# Fitting an antibody Fv to a Crp-like helix-turn-helix protein

The target is a Crp-like helix-turn-helix protein from Rhizobiaceae, possibly one domain of a longer chain. Its site comprises the N-terminal tail, the helix that follows, a later helix and the C-terminal tip.

Target sequence: MTRFAMTETALIERLRSLKSKPEMTINLVDIFGPLAALNFSQDEAGAVLRALEQDGIISFTTGNRIRINKPLPA

Starting antibody Fv: VH: EVQLVQSGAEVKKPGESLKISCKGSGYISTLPAFGWVRQMPGKGLEWMGMIDFLFDEIRYSPSFQGQVTISADKSITTAYLQWSSLKASDTAMYYCARLSQRISTRALGPWGQGTLVTVSS VL: DIVMTQTPLSSPVTLGQPASISCRSSQSLLSSTGNTYLSWLQQRPGQPPRLLIYKVSNRFSGVPDRFSGSGAGTDFTLKISRVEAEDVGVYYCMQLIQFPLTFGGGTKVEIK

Every structure and binding outcome here is a computational prediction, not a measurement. Binder residues carry H: for the heavy chain or L: for the light chain, and target residues have no prefix. Numbering runs sequentially along each chain rather than by an antibody scheme.

In the starting model, H:E57, H:R59, H:Q101 and L:F99 hold the target's M1 to R3 stretch. H:F55 lies against R3, F4, E44 and A47, while H:R102 forms salt bridges with E8 and D55.

## The rim of the site

Evaluate H:I28T with L:T33D: better binder, worse binder, or equivalent?

Prediction: Better binder, and the new running best. Neither isoleucine nor threonine at H:28 makes a steady contact here. L:T33 only grazes A74, whereas aspartate also brushes T9, E13 and R16, whose positive charge may suit it. Elsewhere, H:L54 meets F4, H:R106 meets M1 and L:N35 hydrogen-bonds to the A74 backbone, while H:L31 leaves A51. Neither substitution can be credited alone.

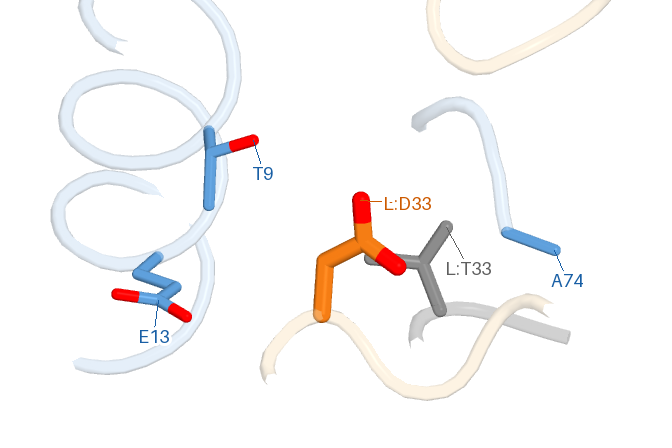
L:T33D near T9, E13 and A74, with the old side chain gray, the new one orange and target residues blue. In every panel, a dashed line is a polar contact in that particular model; a bond that most other predictions lack is treated as absent in the text.

How should L:I97V rank against the running best?

Prediction: About level, so it is not kept. Both side chains only skim M1 from CDR-L3, and isoleucine's extra carbon seems to add little.

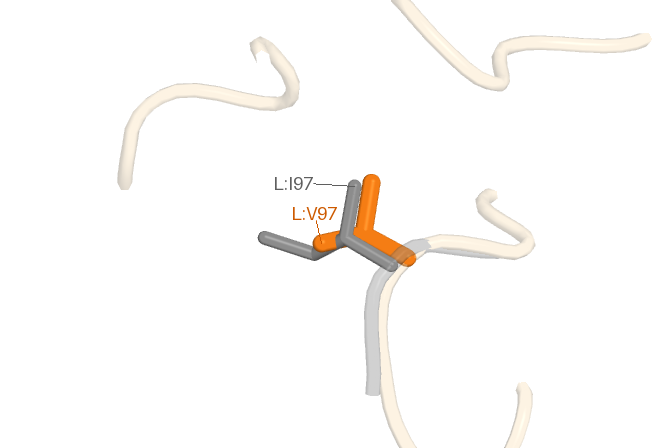
L:I97V, with no target residue close enough to be drawn.

Does the Fv bind better with H:L31D and H:L54G?

Prediction: Yes, better, and both carry forward. H:31 has no steady contact before or after. Glycine at H:54 gives up leucine's packing against F4 and A47, and L:N35 loses its bond to A74. In exchange, H:T28 now touches and hydrogen-bonds to Q54, and H:T30 rests against R50. Shedding bulk may let CDR-H1 settle onto the later helix.

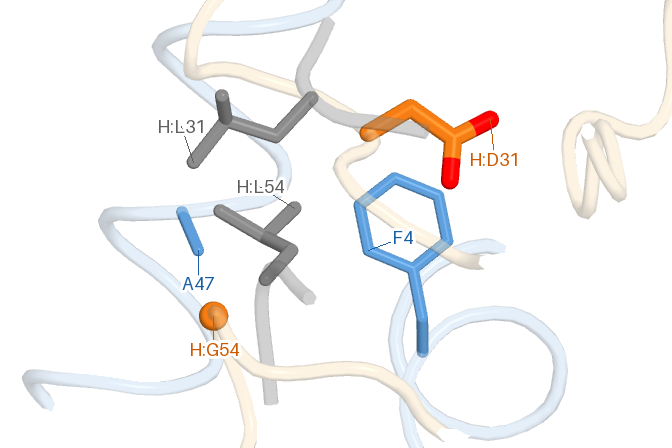
H:L54G and H:L31D, with target residues F4 and A47.

## The central loops and their neighbours

Are H:T28Y and H:R102F together better, worse, or equivalent?

Prediction: Far worse, and not kept. The variant cannot be placed reliably on the target, so its contacts are unknown. It removes the threonine that bonds to Q54 and the arginine that lies on F4 and A51 while pairing with E8 and D55. Phenylalanine cannot form salt bridges, a plausible cause that this trial does not isolate.

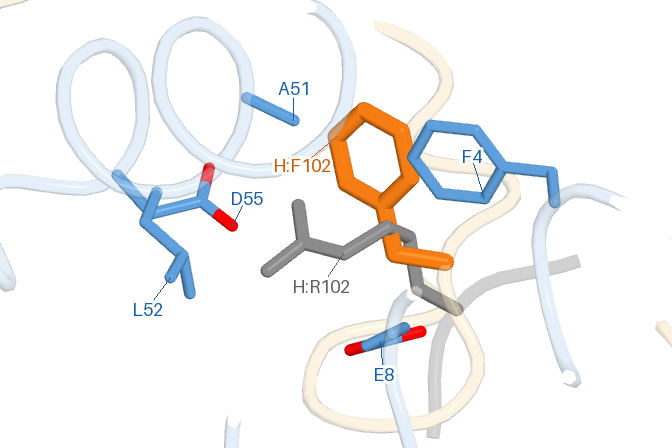
H:R102F among target residues F4, E8, A51, L52 and D55.

Where does H:S104N with L:L96I rank?

Prediction: Far below the running best, which stands. Serine at H:104 grazes D55, while asparagine grazes P73 and A74. L:96 loses its faint touch on M1. H:R102 gains packing on E8 and H:I103 on I12, but packing disappears between H:T30 and Q54, H:Q101 and F4, and H:R106 and M1. These marginal positions may help seat their neighbours.

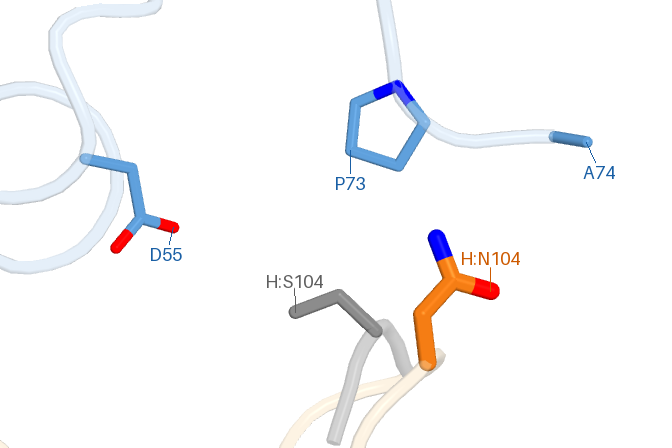
H:S104N with target residues D55, P73 and A74.

Does H:E57N improve binding?

Prediction: No, it is far worse, and glutamate stays. H:E57, in CDR-H2, lies along T2 and R3 and hydrogen-bonds to the R3 backbone. With asparagine, no dependable binding arrangement emerges. Being shorter and neutral, it probably lacks the reach or charge that suits this spot beside an arginine.

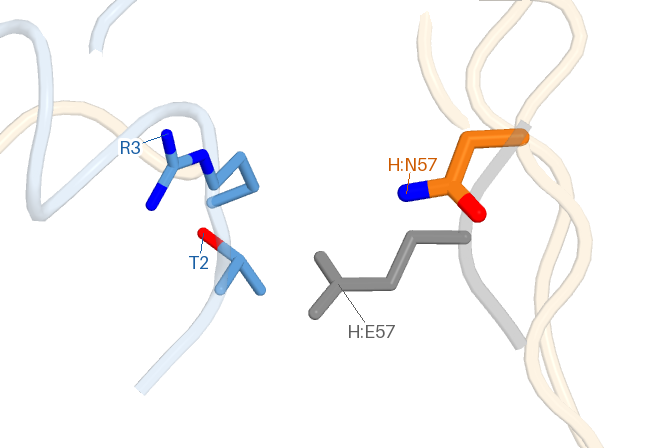
H:E57N beside target residues T2 and R3.

Evaluate H:T30D with L:L96Q: better, worse, or equivalent?

Prediction: A far worse binder, so both are dropped. H:T30 nestles against R50, A51 and Q54 and hydrogen-bonds to Q54, whereas aspartate scarcely reaches Q54. Glutamine at L:96 loses M1, as do H:R106 and L:F99, and H:E57 stops packing against R3. New contacts from H:D31 to F4, and from H:R102 and H:S104 to D55, do not compensate. Helix and tail both lose contacts, so either substitution could be responsible.

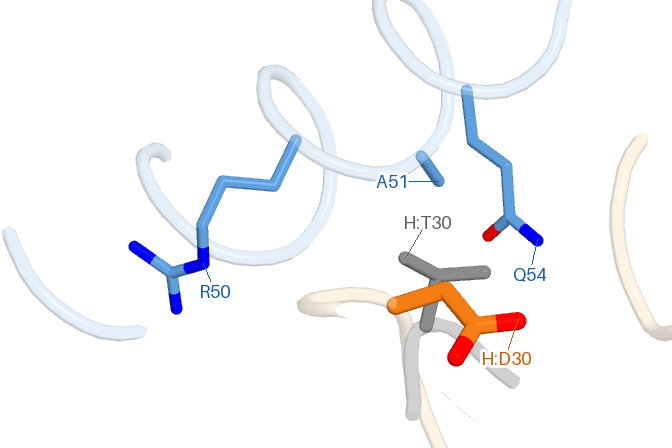
H:T30D with target residues R50, A51 and Q54.

How does H:E57D with L:D33Y compare with the running best?

Prediction: Far below it, and neither is kept. Aspartate preserves the packing and backbone bond at R3 but loses T2. Tyrosine at L:33 turns glancing contacts with T9 and A74 into packing and hydrogen-bonds to E13, yet H:R106 and L:F99 come away from M1. A looser hold on the tail may outweigh the richer rim, whether the shorter acid or the bulky ring causes it.

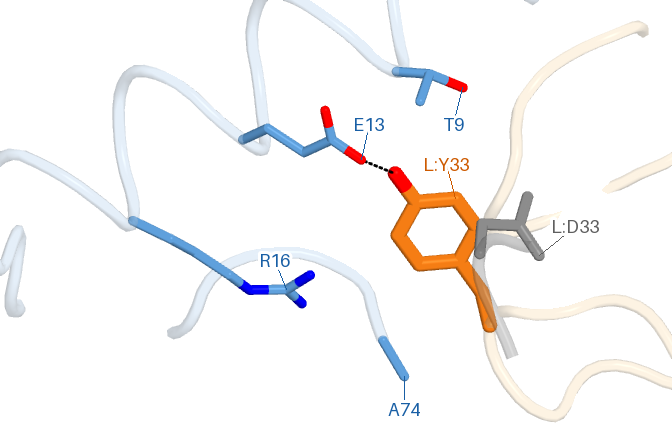
L:D33Y with target residues T9, E13, R16 and A74.

Is binding better with H:T28D and H:R59W?

Prediction: No, worse, and the running best is unchanged. Aspartate at H:28 still touches Q54 but loses threonine's hydrogen bond. Tryptophan at H:59 merely brushes M1 and T2, where arginine bonds to the M1 backbone. H:T30 also leaves Q54 and H:R106 leaves M1, although H:S104 gains a bond to D55. The lost hydrogen bonds may explain the decline.

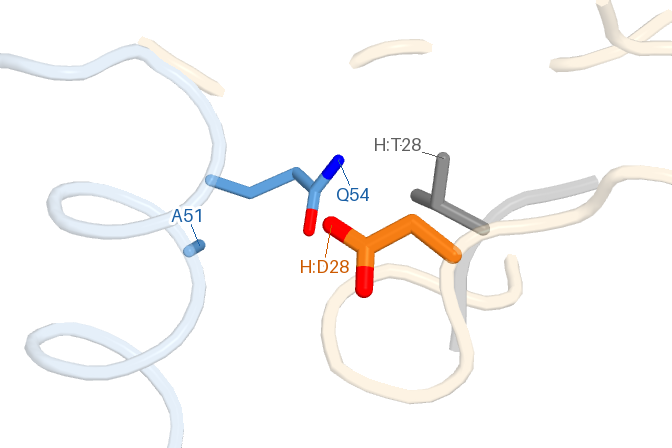
H:T28D near target residues A51 and Q54.

Do H:D31L and H:S100R make a better, worse, or equivalent binder?

Prediction: About equivalent, and not adopted. Neither position contacts the target steadily, before or after, though H:T28 loses packing on Q54 and H:T30 on R50. Restoring leucine at H:31 costs little, hinting that H:L54G matters more in their shared trial, but H:S100R clouds that comparison.

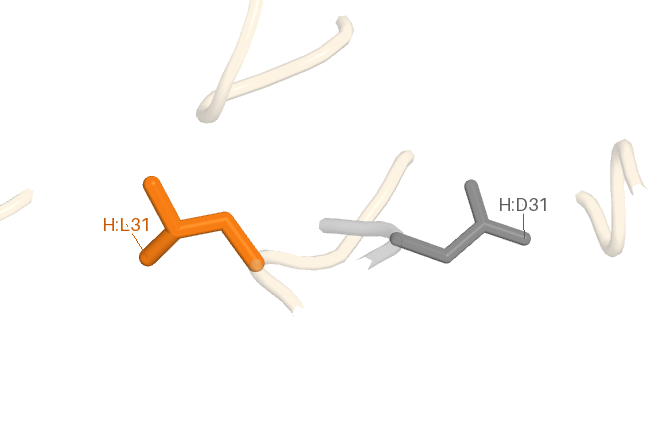
H:D31L, with the old binder laid onto the new pose and no target residue near enough to draw.

## CDR-H3 at the acidic patch

How should H:R102Y be ranked?

Prediction: Far below the running best, so arginine stays. The model finds no trustworthy placement for this variant. Tyrosine could in principle cover F4 and A51, but it offers E8 and D55 no positive charge. This lone substitution supports the inference that the salt bridges matter, consistent with the phenylalanine trial.

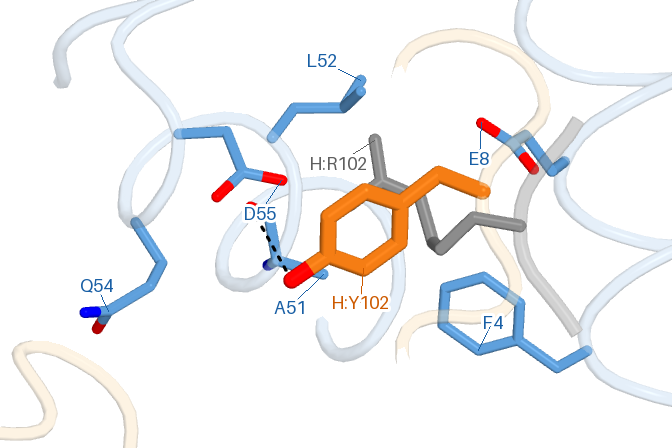
H:R102Y among target residues F4, E8, A51, L52, Q54 and D55.

Does the Fv bind better with H:I103K and L:L96V?

Prediction: No, far worse, and both are dropped. Lysine keeps isoleucine's packing and backbone hydrogen bond with E8, while valine loses the faint M1 contact, so local contacts explain little. Further off, H:T28 loses its bond to Q54, H:T30 its packing there and H:E57 its packing on R3, as H:R102 and H:S104 gain contacts with D55. Either substitution might shift how the Fv sits.

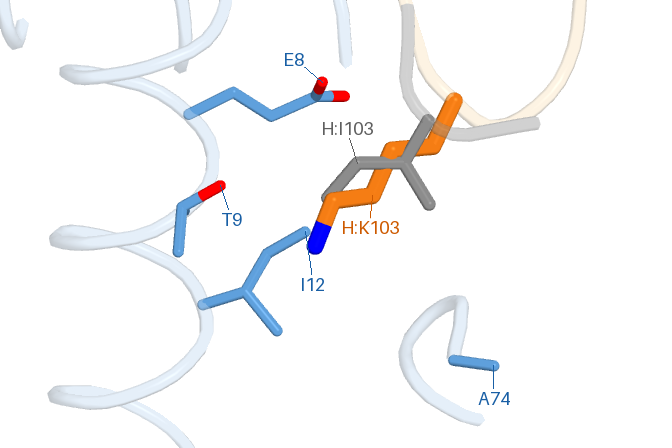
H:I103K with target residues E8, T9, I12 and A74.

Evaluate H:I103E: better, worse, or equivalent?

Prediction: A far worse binder, so isoleucine stays. The bound arrangement becomes too uncertain to read. Isoleucine lies against E8, which would probably repel a glutamate. Since the lysine variant also fares poorly, albeit with another substitution, this position may prefer a nonpolar side chain to either charge.

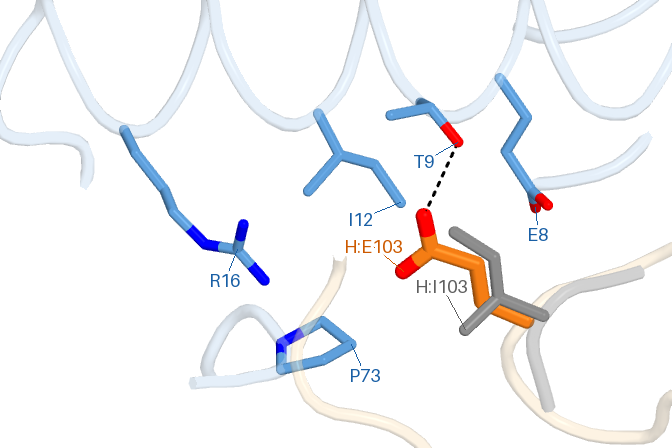
H:I103E with target residues E8, T9, I12, R16 and P73.

## The N-terminal tail and the later helix

Where does L:F99L rank against the running best?

Prediction: Above it, and leucine carries forward. Both residues pack against M1 and T2 from CDR-L3, so the contacts do not explain the gain. A smaller, more flexible hydrophobic side chain may fit the tail more comfortably.

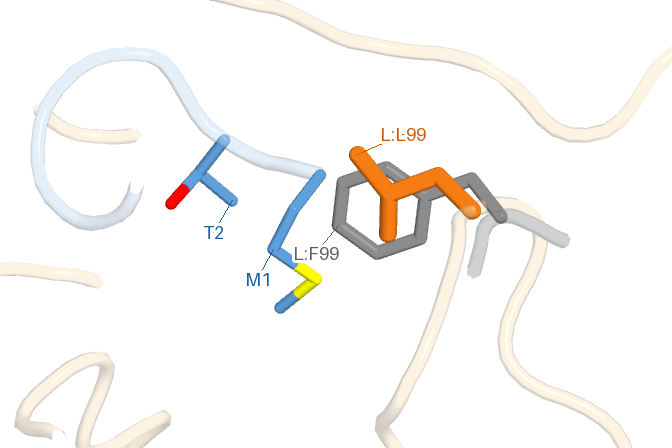
L:F99L beside target residues M1 and T2.

Does H:T30Q improve binding?

Prediction: No, about the same, so threonine stays. Glutamine still rests on R50 and A51, and although it loses packing on Q54, it has a backbone hydrogen bond with that residue. Either neutral polar residue seems to serve.

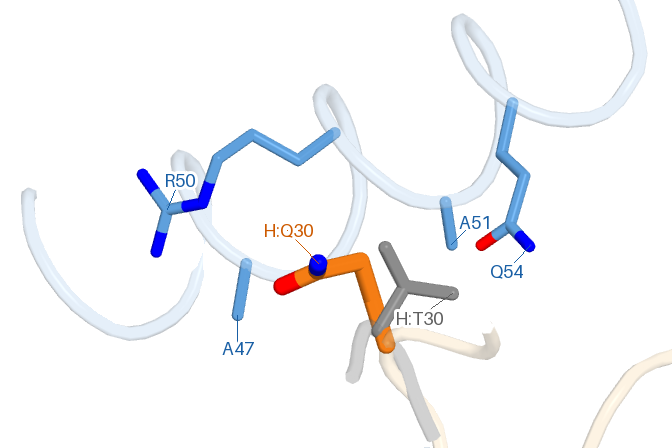
H:T30Q with target residues A47, R50, A51 and Q54.

## The whole interface

The overall best design carries H:I28T, H:L31D, H:L54G, L:T33D and L:F99L. It is predicted to bind far better than the start, with moderate confidence in its modelled interface.

Final sequence: VH: EVQLVQSGAEVKKPGESLKISCKGSGYTSTDPAFGWVRQMPGKGLEWMGMIDFGFDEIRYSPSFQGQVTISADKSITTAYLQWSSLKASDTAMYYCARLSQRISTRALGPWGQGTLVTVSS VL: DIVMTQTPLSSPVTLGQPASISCRSSQSLLSSDGNTYLSWLQQRPGQPPRLLIYKVSNRFSGVPDRFSGSGAGTDFTLKISRVEAEDVGVYYCMQLIQLPLTFGGGTKVEIK

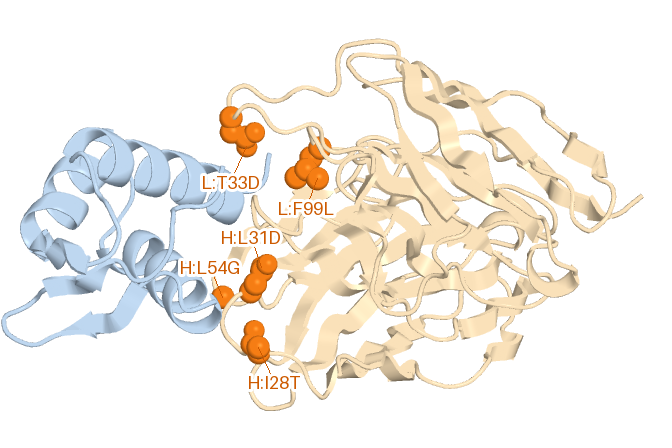
The final complex, with the target pale blue, the binder pale orange and side chains that differ from the start as orange spheres.

What does this target want from a binder?

At the acidic patch, the predictions favor arginine at H:102, bridging E8 and D55, beside a nonpolar H:I103, which lies on E8, I12 and P73 in the final model. Along the N-terminal stretch they favor a long acid at H:57 for the R3 backbone, with hydrogen bonds from H:R59 and H:Q101. H:M50, H:R106 and L:L99 supply packing there, with leucine preferred to phenylalanine at L:99. On the later helix they favor neutral polar residues at H:28 and H:30 facing Q54, while the aromatic H:F55, never varied, spans both helices next to glycine at H:54.

The predictions argue most directly against tyrosine at H:102, glutamate at H:103 and asparagine at H:57. Replacing L:L96 also looks risky, though it is never changed alone. Extra contacts at the rim are not expected to pay when they come with a looser hold on the tail or on Q54.